Q: The target is polyribonucleotide nucleotidyltransferase, with this sequence: MKIAATDGEKAKYAIRRIEEITAEIEVGRIYNGKVTRIVDFGAFVAIGGGKEGLVHISQIADKRVEKVTDYLQMNQEVPVKVLEVDRQGRVRLSIKEATEQSSAAPEAPVAEQGE

The starting nanobody is: EVQLVESGGGLVQPGGSLTLSCAASGFTDSIMATAWYRQAPGKKRELVAGIGFAGDTDYADSVKGRFTISRDNAKNSVYLQMNSLRAEDTAVYYCAAVGFTGSYTGLGDYWGQGTLVTVSS

In silico complex, binder last:
Amino acid sequence: MKIAATDGEKAKYAIRRIEEITAEIEVGRIYNGKVTRIVDFGAFVAIGGGKEGLVHISQIADKRVEKVTDYLQMNQEVPVKVLEVDRQGRVRLSIKEATEQSSAAPEAPVAEQGE
Amino acid sequence: EVQLVESGGGLVQPGGSLTLSCAASGFTDSIMATAWYRQAPGKKRELVAGIGFAGDTDYADSVKGRFTISRDNAKNSVYLQMNSLRAEDTAVYYCAAVGFTGSYTGLGDYWGQGTLVTVSS
Repeated sequence: MKIAATDGEKAKYAIRRIEEITAEIEVGRIYNGKVTRIVDFGAFVAIGGGKEGLVHISQIADKRVEKVTDYLQMNQEVPVKVLEVDRQGRVRLSIKEATEQSSAAPEAPVAEQGE
Repeated sequence: EVQLVESGGGLVQPGGSLTLSCAASGFTDSIMATAWYRQAPGKKRELVAGIGFAGDTDYADSVKGRFTISRDNAKNSVYLQMNSLRAEDTAVYYCAAVGFTGSYTGLGDYWGQGTLVTVSS
């Protein structure tokens, strides 16, 4: 539901108290995720607002991951970066890109050196 | 609901090649990942290869360098190219998919009926 302030989209999300629940997922943004399901080829991670994405096993760490459970467990909180949202709303997530500098400093939006 | 139908299995000699196909129908836009599993007689089902909706791939160590998973979104199909086949690859191969049912808590698991691959001299 839009704000009734007629000036269009940026008229002020200030009134939209549900934005954090219903907001569009932003590509490039890092979220504090929670692992909700582990499968052989990755993990599903909740990022808030009823949204989940897939962290493919290739996106867990900078090195080859042989088993998802060697790095992740159910209900683990982990920073994840949104790499892609397709038109069906499917979300591709990455742990390794969210932890590029340090896993101890999750920051959004971060002014870090590109690597 | 998603339906998966495998095809392409058969009898092949050691060192030979086969291409398996997994055609998806139904509510396919919600599929997050598709994988091939296999089950040999008397063994438990094992993951062979998987592909995420955005193209990320992974393989079991026993098939790396020999098998390639790929996807054709226009045909809603996932393929497994199997090269340099060995007797140990003999199994029923299953296509499986995981996807959302519209709500984050409603992940659905879908399986095909399987296609038999026999590698025998």

A: All structures and binding effects here are computed predictions, not measurements.

Q: Numbering each chain sequentially, is this binder improved by T57I+S103R?

A: It appears so: predicted binding rises greatly, and this mutant becomes the current lead. The starting nanobody has no reliable placement on the target. Now Ile57 in CDR2 grazes target His56 and Ser58, while Arg103 in CDR3 finds no consistent partner. These contacts don't explain the gain.

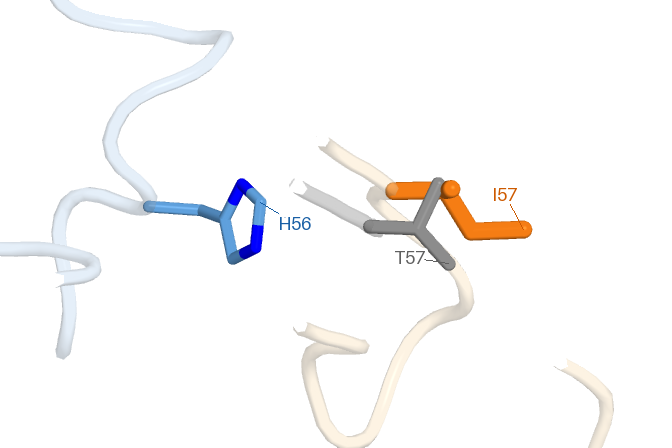
T57I is shown near target His56, with the old side chain gray, the new one orange and target residues blue. Dashes in these pictures mark polar contacts in a single prediction; the discussion ignores those that don't recur across predictions.

Q: Does D29G+D56Q reduce binding?

A: Yes, predicted binding falls sharply. In the current lead, CDR1's Asp29 contacts target Gln88 and Arg90. CDR2's Asp56 hydrogen-bonds with target His56 and Gln59 and forms a salt bridge with Arg92. The mutant cannot be placed reliably. Losing negative charge beside these arginines may be the cause, though neither mutation is isolated.

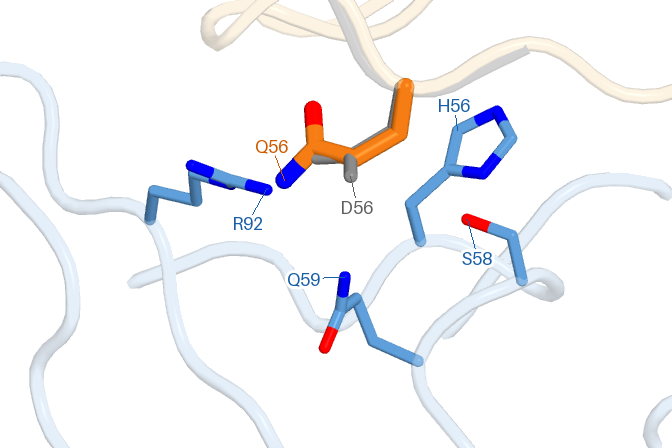
D56Q is overlaid on the earlier pose beside target His56, Ser58, Gln59 and Arg92.

Q: True or false: relative to the current lead, T101G+G108P would favor binding.

A: True, by a large predicted margin, so both CDR3 mutations join the current lead. Pro108 rests against target Phe41, where Gly108 has no lasting contact; position 101 has none either way. Binder Asp56 also gains packing with target Gln59, Val98 with target Val39, and Leu107 a backbone hydrogen bond with target Arg37. Glycine loosens a backbone and proline restricts it, so together they may reshape the loop.

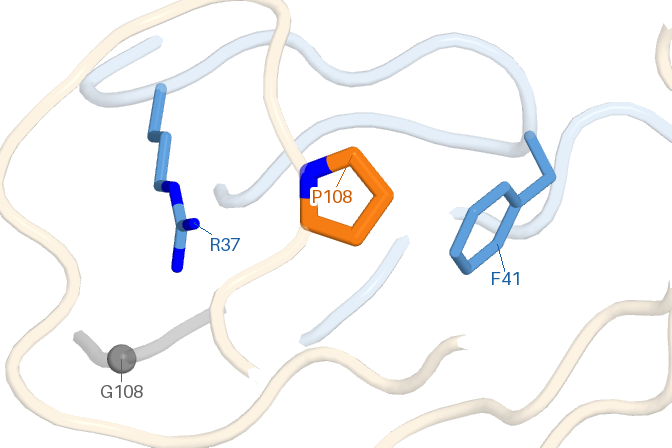
G108P is shown near target Arg37 and Phe41, with the old binder overlaid on the new pose.

Q: Is A33G+Y104R likely to hurt the interaction?

A: Yes, it is predicted to hurt. CDR1's Ala33 sits against target Phe41, which Gly33 only brushes, and binder Tyr37 and Pro108 lose their packing on that ring too. CDR3's Arg104 replaces tyrosine's faint contact with target Arg37 with a backbone hydrogen bond, apparently too little to offset the looser fit around Phe41.

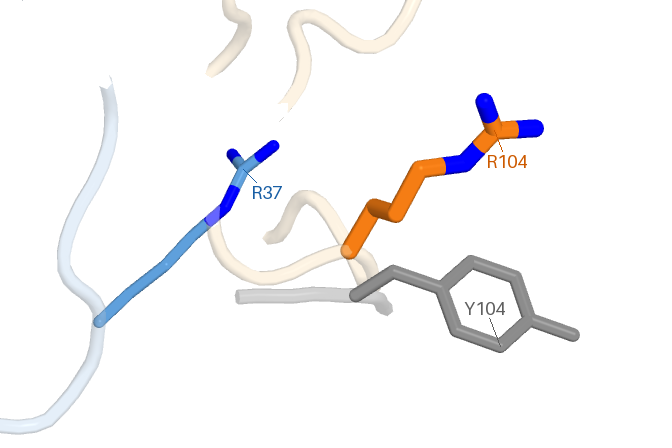
Y104R is shown beside target Arg37.

Q: Does D56T+D58S improve binding, or is it a liability?

A: It's a major predicted liability, leaving no dependable binding mode. In the current lead, Asp56 pairs with target Arg92, while Asp58 lies against target Ile57 and pairs with Arg64. Threonine and serine cannot form these CDR2 salt bridges, but each mutation's share of the loss is unclear.

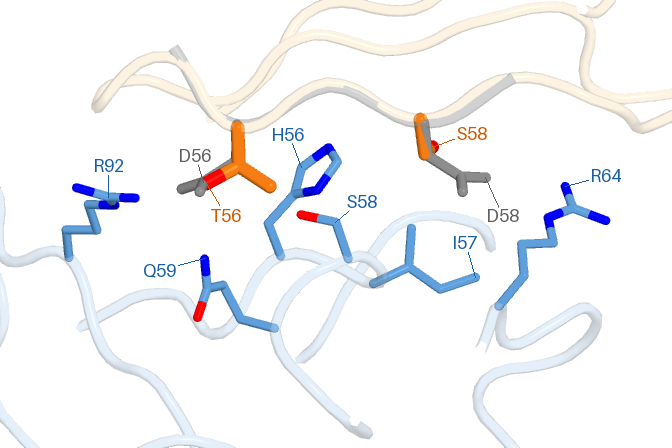
D56T+D58S is overlaid on the earlier pose near target His56, Ile57, Gln59, Arg64 and Arg92.

Q: Does D58T+G101L cost us anything?

A: Yes, a great deal of predicted binding is lost. Thr58 packs against target His56 and Ile57 but lacks aspartate's bridge to Arg64. Leu101, like the glycine, has no consistent partner. Packing also disappears between binder Asp56 and target Gln59, and between binder Pro108 and target Phe41. The change in CDR2, a less flexible CDR3, or both could be responsible.

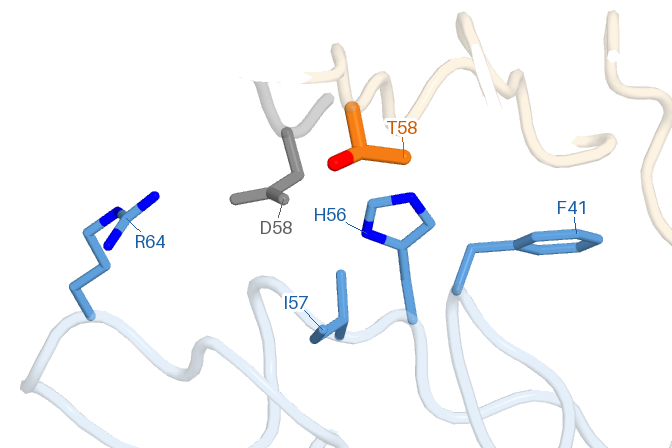
D58T is shown with target Phe41, His56, Ile57 and Arg64.

Q: Is the binder improved by D56E+Y59E?

A: It appears not; modelled binding worsens. Glu56 keeps the salt bridge to target Arg92 and gains a backbone hydrogen bond with His56, but loses the hydrogen bond to Gln59. Binder position 59 keeps its backbone bond with target Arg64. Glutamate may be too long at position 56, although replacing the tyrosine could also matter.

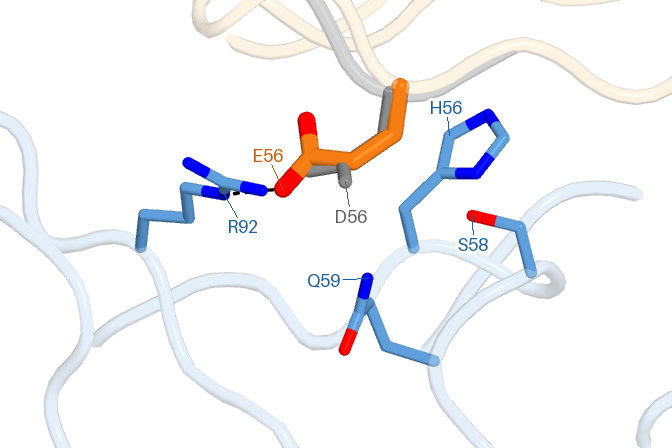
D56E is shown among target His56, Ser58, Gln59 and Arg92.

Q: Does F27M+D29S reduce binding?

A: No, predicted binding holds, though without a gain the current lead stays. Neither Phe27 nor Met27 steadily engages the target. Ser29 skims target Gln88 and Arg90, where Asp29 packs against Gln88. This part of CDR1 seems tolerant, even of losing its charge.

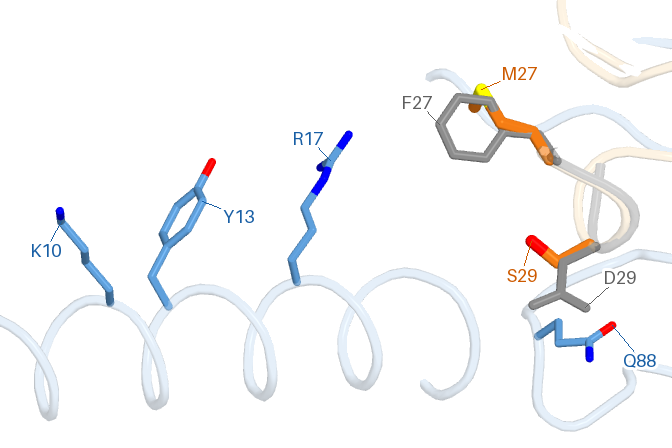
F27M+D29S is shown with target Lys10, Tyr13, Arg17 and Gln88.

Q: True or false: S30D+D56H would favor binding.

A: False; it is predicted to disfavor binding strongly, and the mutant has no settled position. Binder Ser30 has no regular contact to lose, whereas Asp56 engages target His56, Gln59 and Arg92. A bulkier, mostly neutral histidine probably suits that site poorly, though the new acid in CDR1 may contribute.

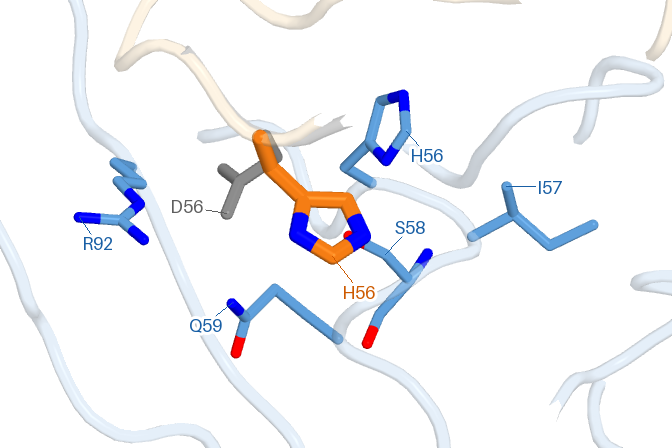
D56H is overlaid on the earlier pose near target His56, Ile57, Ser58, Gln59 and Arg92.

Q: Is S30R+F53K likely to hurt the interaction?

A: Yes, the predicted harm is large, and no reliable complex emerges. While binder Ser30 lacks a steady partner, CDR2's Phe53 lies against target Asp86, Arg90, Val91 and Arg92. Lysine gives up that broad aromatic surface, and both mutations add positive charge, which the target's arginines plausibly repel.

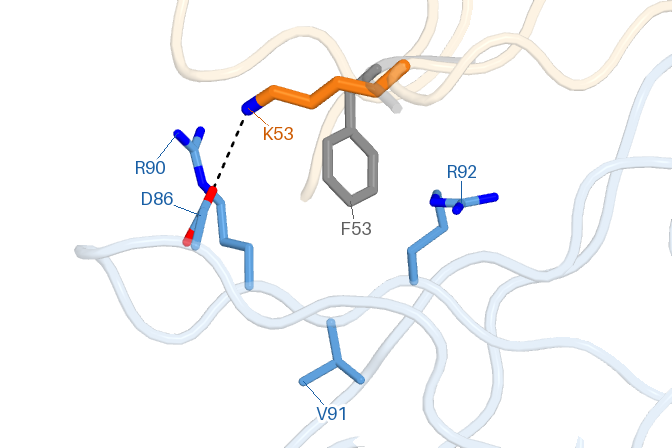
F53K is shown beside target Asp86, Arg90, Val91 and Arg92.

Q: Does I57T+D58N improve binding, or is it a liability?

A: Neither; it's predicted to be neutral and isn't carried forward. Thr57 grazes target His56 and Ser58 just as isoleucine does. Asn58 loses the bridge to target Arg64, but stays against Ile57 and adds packing and a hydrogen bond with His56. Binder Val98 gains packing with target Arg37, while Asp56 loses its packing with target Gln59. The bridge from position 58 thus seems replaceable, perhaps because the new contacts compensate.

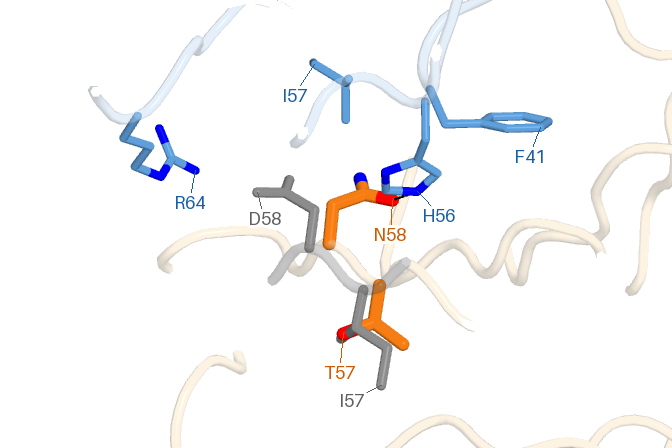
I57T+D58N is shown with target Phe41, His56, Ile57 and Arg64.

Q: Does F27L+G99V cost us anything?

A: No cost; computed binding holds, and the current lead is unchanged. Position 27 again has no stable contact. In CDR3, Gly99 lightly touches target Arg37 and Phe44, whereas Val99 makes a backbone hydrogen bond with Arg37, with no evident net benefit.

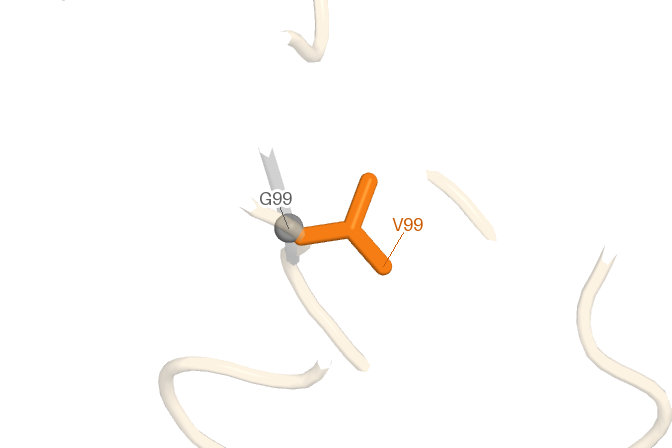
G99V is shown with no target residue close enough to draw.

Q: Is the binder improved by F27S+D56T?

A: It appears not; predicted binding worsens greatly, and the placement becomes uncertain. Binder Phe27 has no steady partner and tolerates methionine or leucine, so suspicion falls on losing Asp56 and its bonds to target Gln59 and Arg92. Still, a small polar serine could disturb CDR1 where those hydrophobic replacements don't.

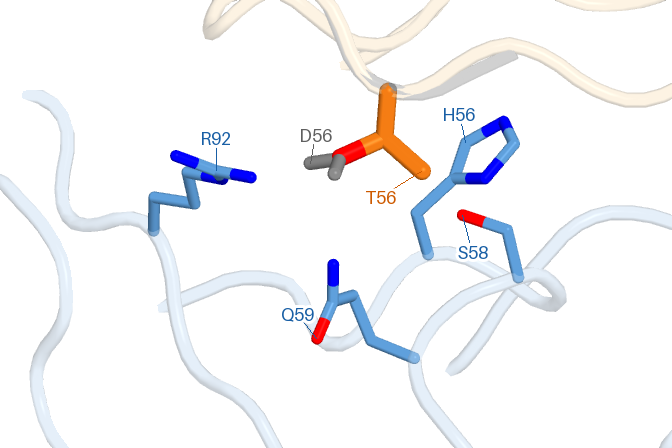
D56T is overlaid on the earlier pose beside target His56, Ser58, Gln59 and Arg92.

Q: Does A35I+D58N reduce binding?

A: Yes, predicted binding drops steeply, with no trustworthy docked arrangement. Asn58 removes the charge facing target Arg64, but is tolerated alongside I57T, making A35I the likelier cause. CDR1's Ala35 sits against target Phe41, where a larger, branched isoleucine may not fit.

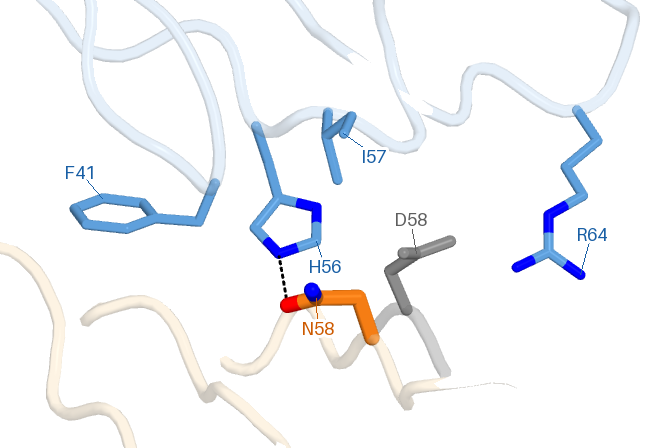
D58N is shown near target Phe41, His56, Ile57 and Arg64.

Q: True or false: D58A+G101L would favor binding.

A: False; modelled binding is far weaker, and the nanobody shifts on the target. Ala58 loses the bridge to target Arg64 and only brushes His56 and Ile57. Position 101 still has no consistent contact. Both mutants containing Leu101 fare badly, but both also replace Asp58, so the effects can't be separated.

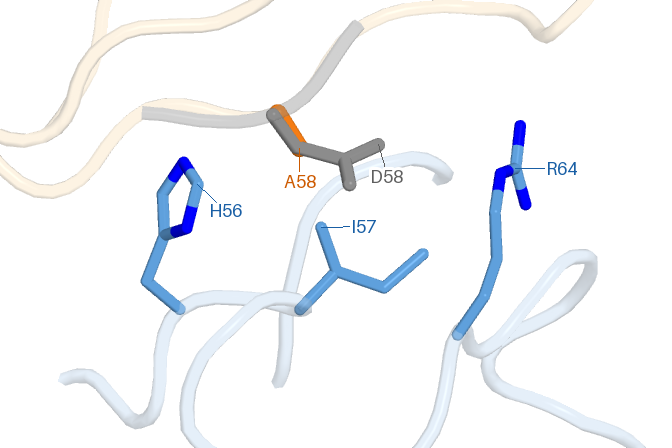
D58A is shown with target His56, Ile57 and Arg64.

Q: Is D29S+F100Q likely to hurt the interaction?

A: No, it is expected to stay about the same, and neither mutation is kept. Ser29 again loosens the contact with target Gln88. In CDR3, Phe100 rests on target Arg90, while Gln100 makes glancing contacts with target Phe44, Glu52, Gly89 and Arg90. The ring at position 100 appears dispensable.

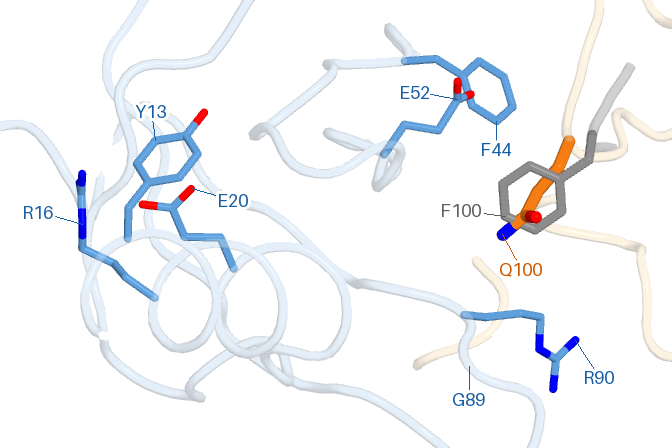
F100Q is shown with target residues including Phe44, Glu52, Gly89 and Arg90.

Q: Which design comes out best overall?

A: The one carrying T57I+T101G+S103R+G108P, predicted to bind far better than the start: EVQLVESGGGLVQPGGSLTLSCAASGFTDSIMATAWYRQAPGKKRELVAGIGFAGDIDYADSVKGRFTISRDNAKNSVYLQMNSLRAEDTAVYYCAAVGFGGRYTGLPDYWGQGTLVTVSS

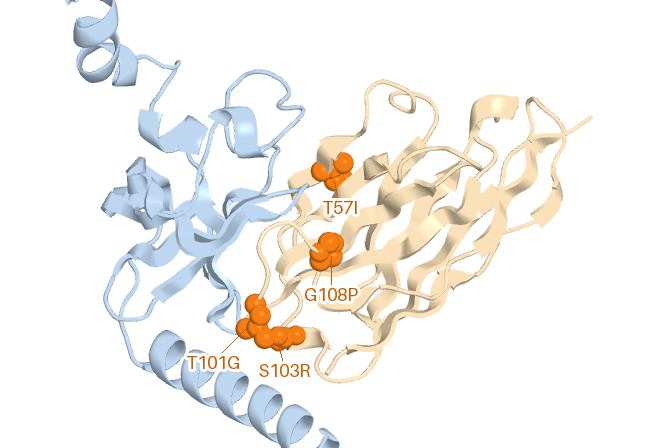
The final complex shows the target in pale blue, the binder in pale orange and the side chains that differ from the start as orange spheres.

Q: What does this target want from a binder?

A: The predictions favor a snug, largely nonpolar pocket around target Phe41, formed by binder Ala33, Ala35, Tyr37, Leu47, Val98 and Pro108. Alanine seems the best-fitting size at 33 and 35. In CDR2, they favor a short acid at 56 to meet target Gln59 and Arg92, an aromatic at 53 against target Arg90 through Arg92, and aspartate or possibly asparagine at 58.

In the favored CDR3, Gly101 and Pro108 come together, Gly106 bonds backbone to backbone with target Ile38, and Asp109 pairs with target Arg37. Binder Met32 adds packing against target Phe44 and Leu54. Arg103 is worth retaining though its role is unexplained, while binder positions 27, 29, 57, 99 and 100 accept some change.

Because the mutations come in pairs, individual roles remain inferences. With that limit, the predictions argue against replacing binder Asp56, shrinking Ala33, enlarging Ala35, putting lysine at 53, or combining Leu101 with the loss of Asp58.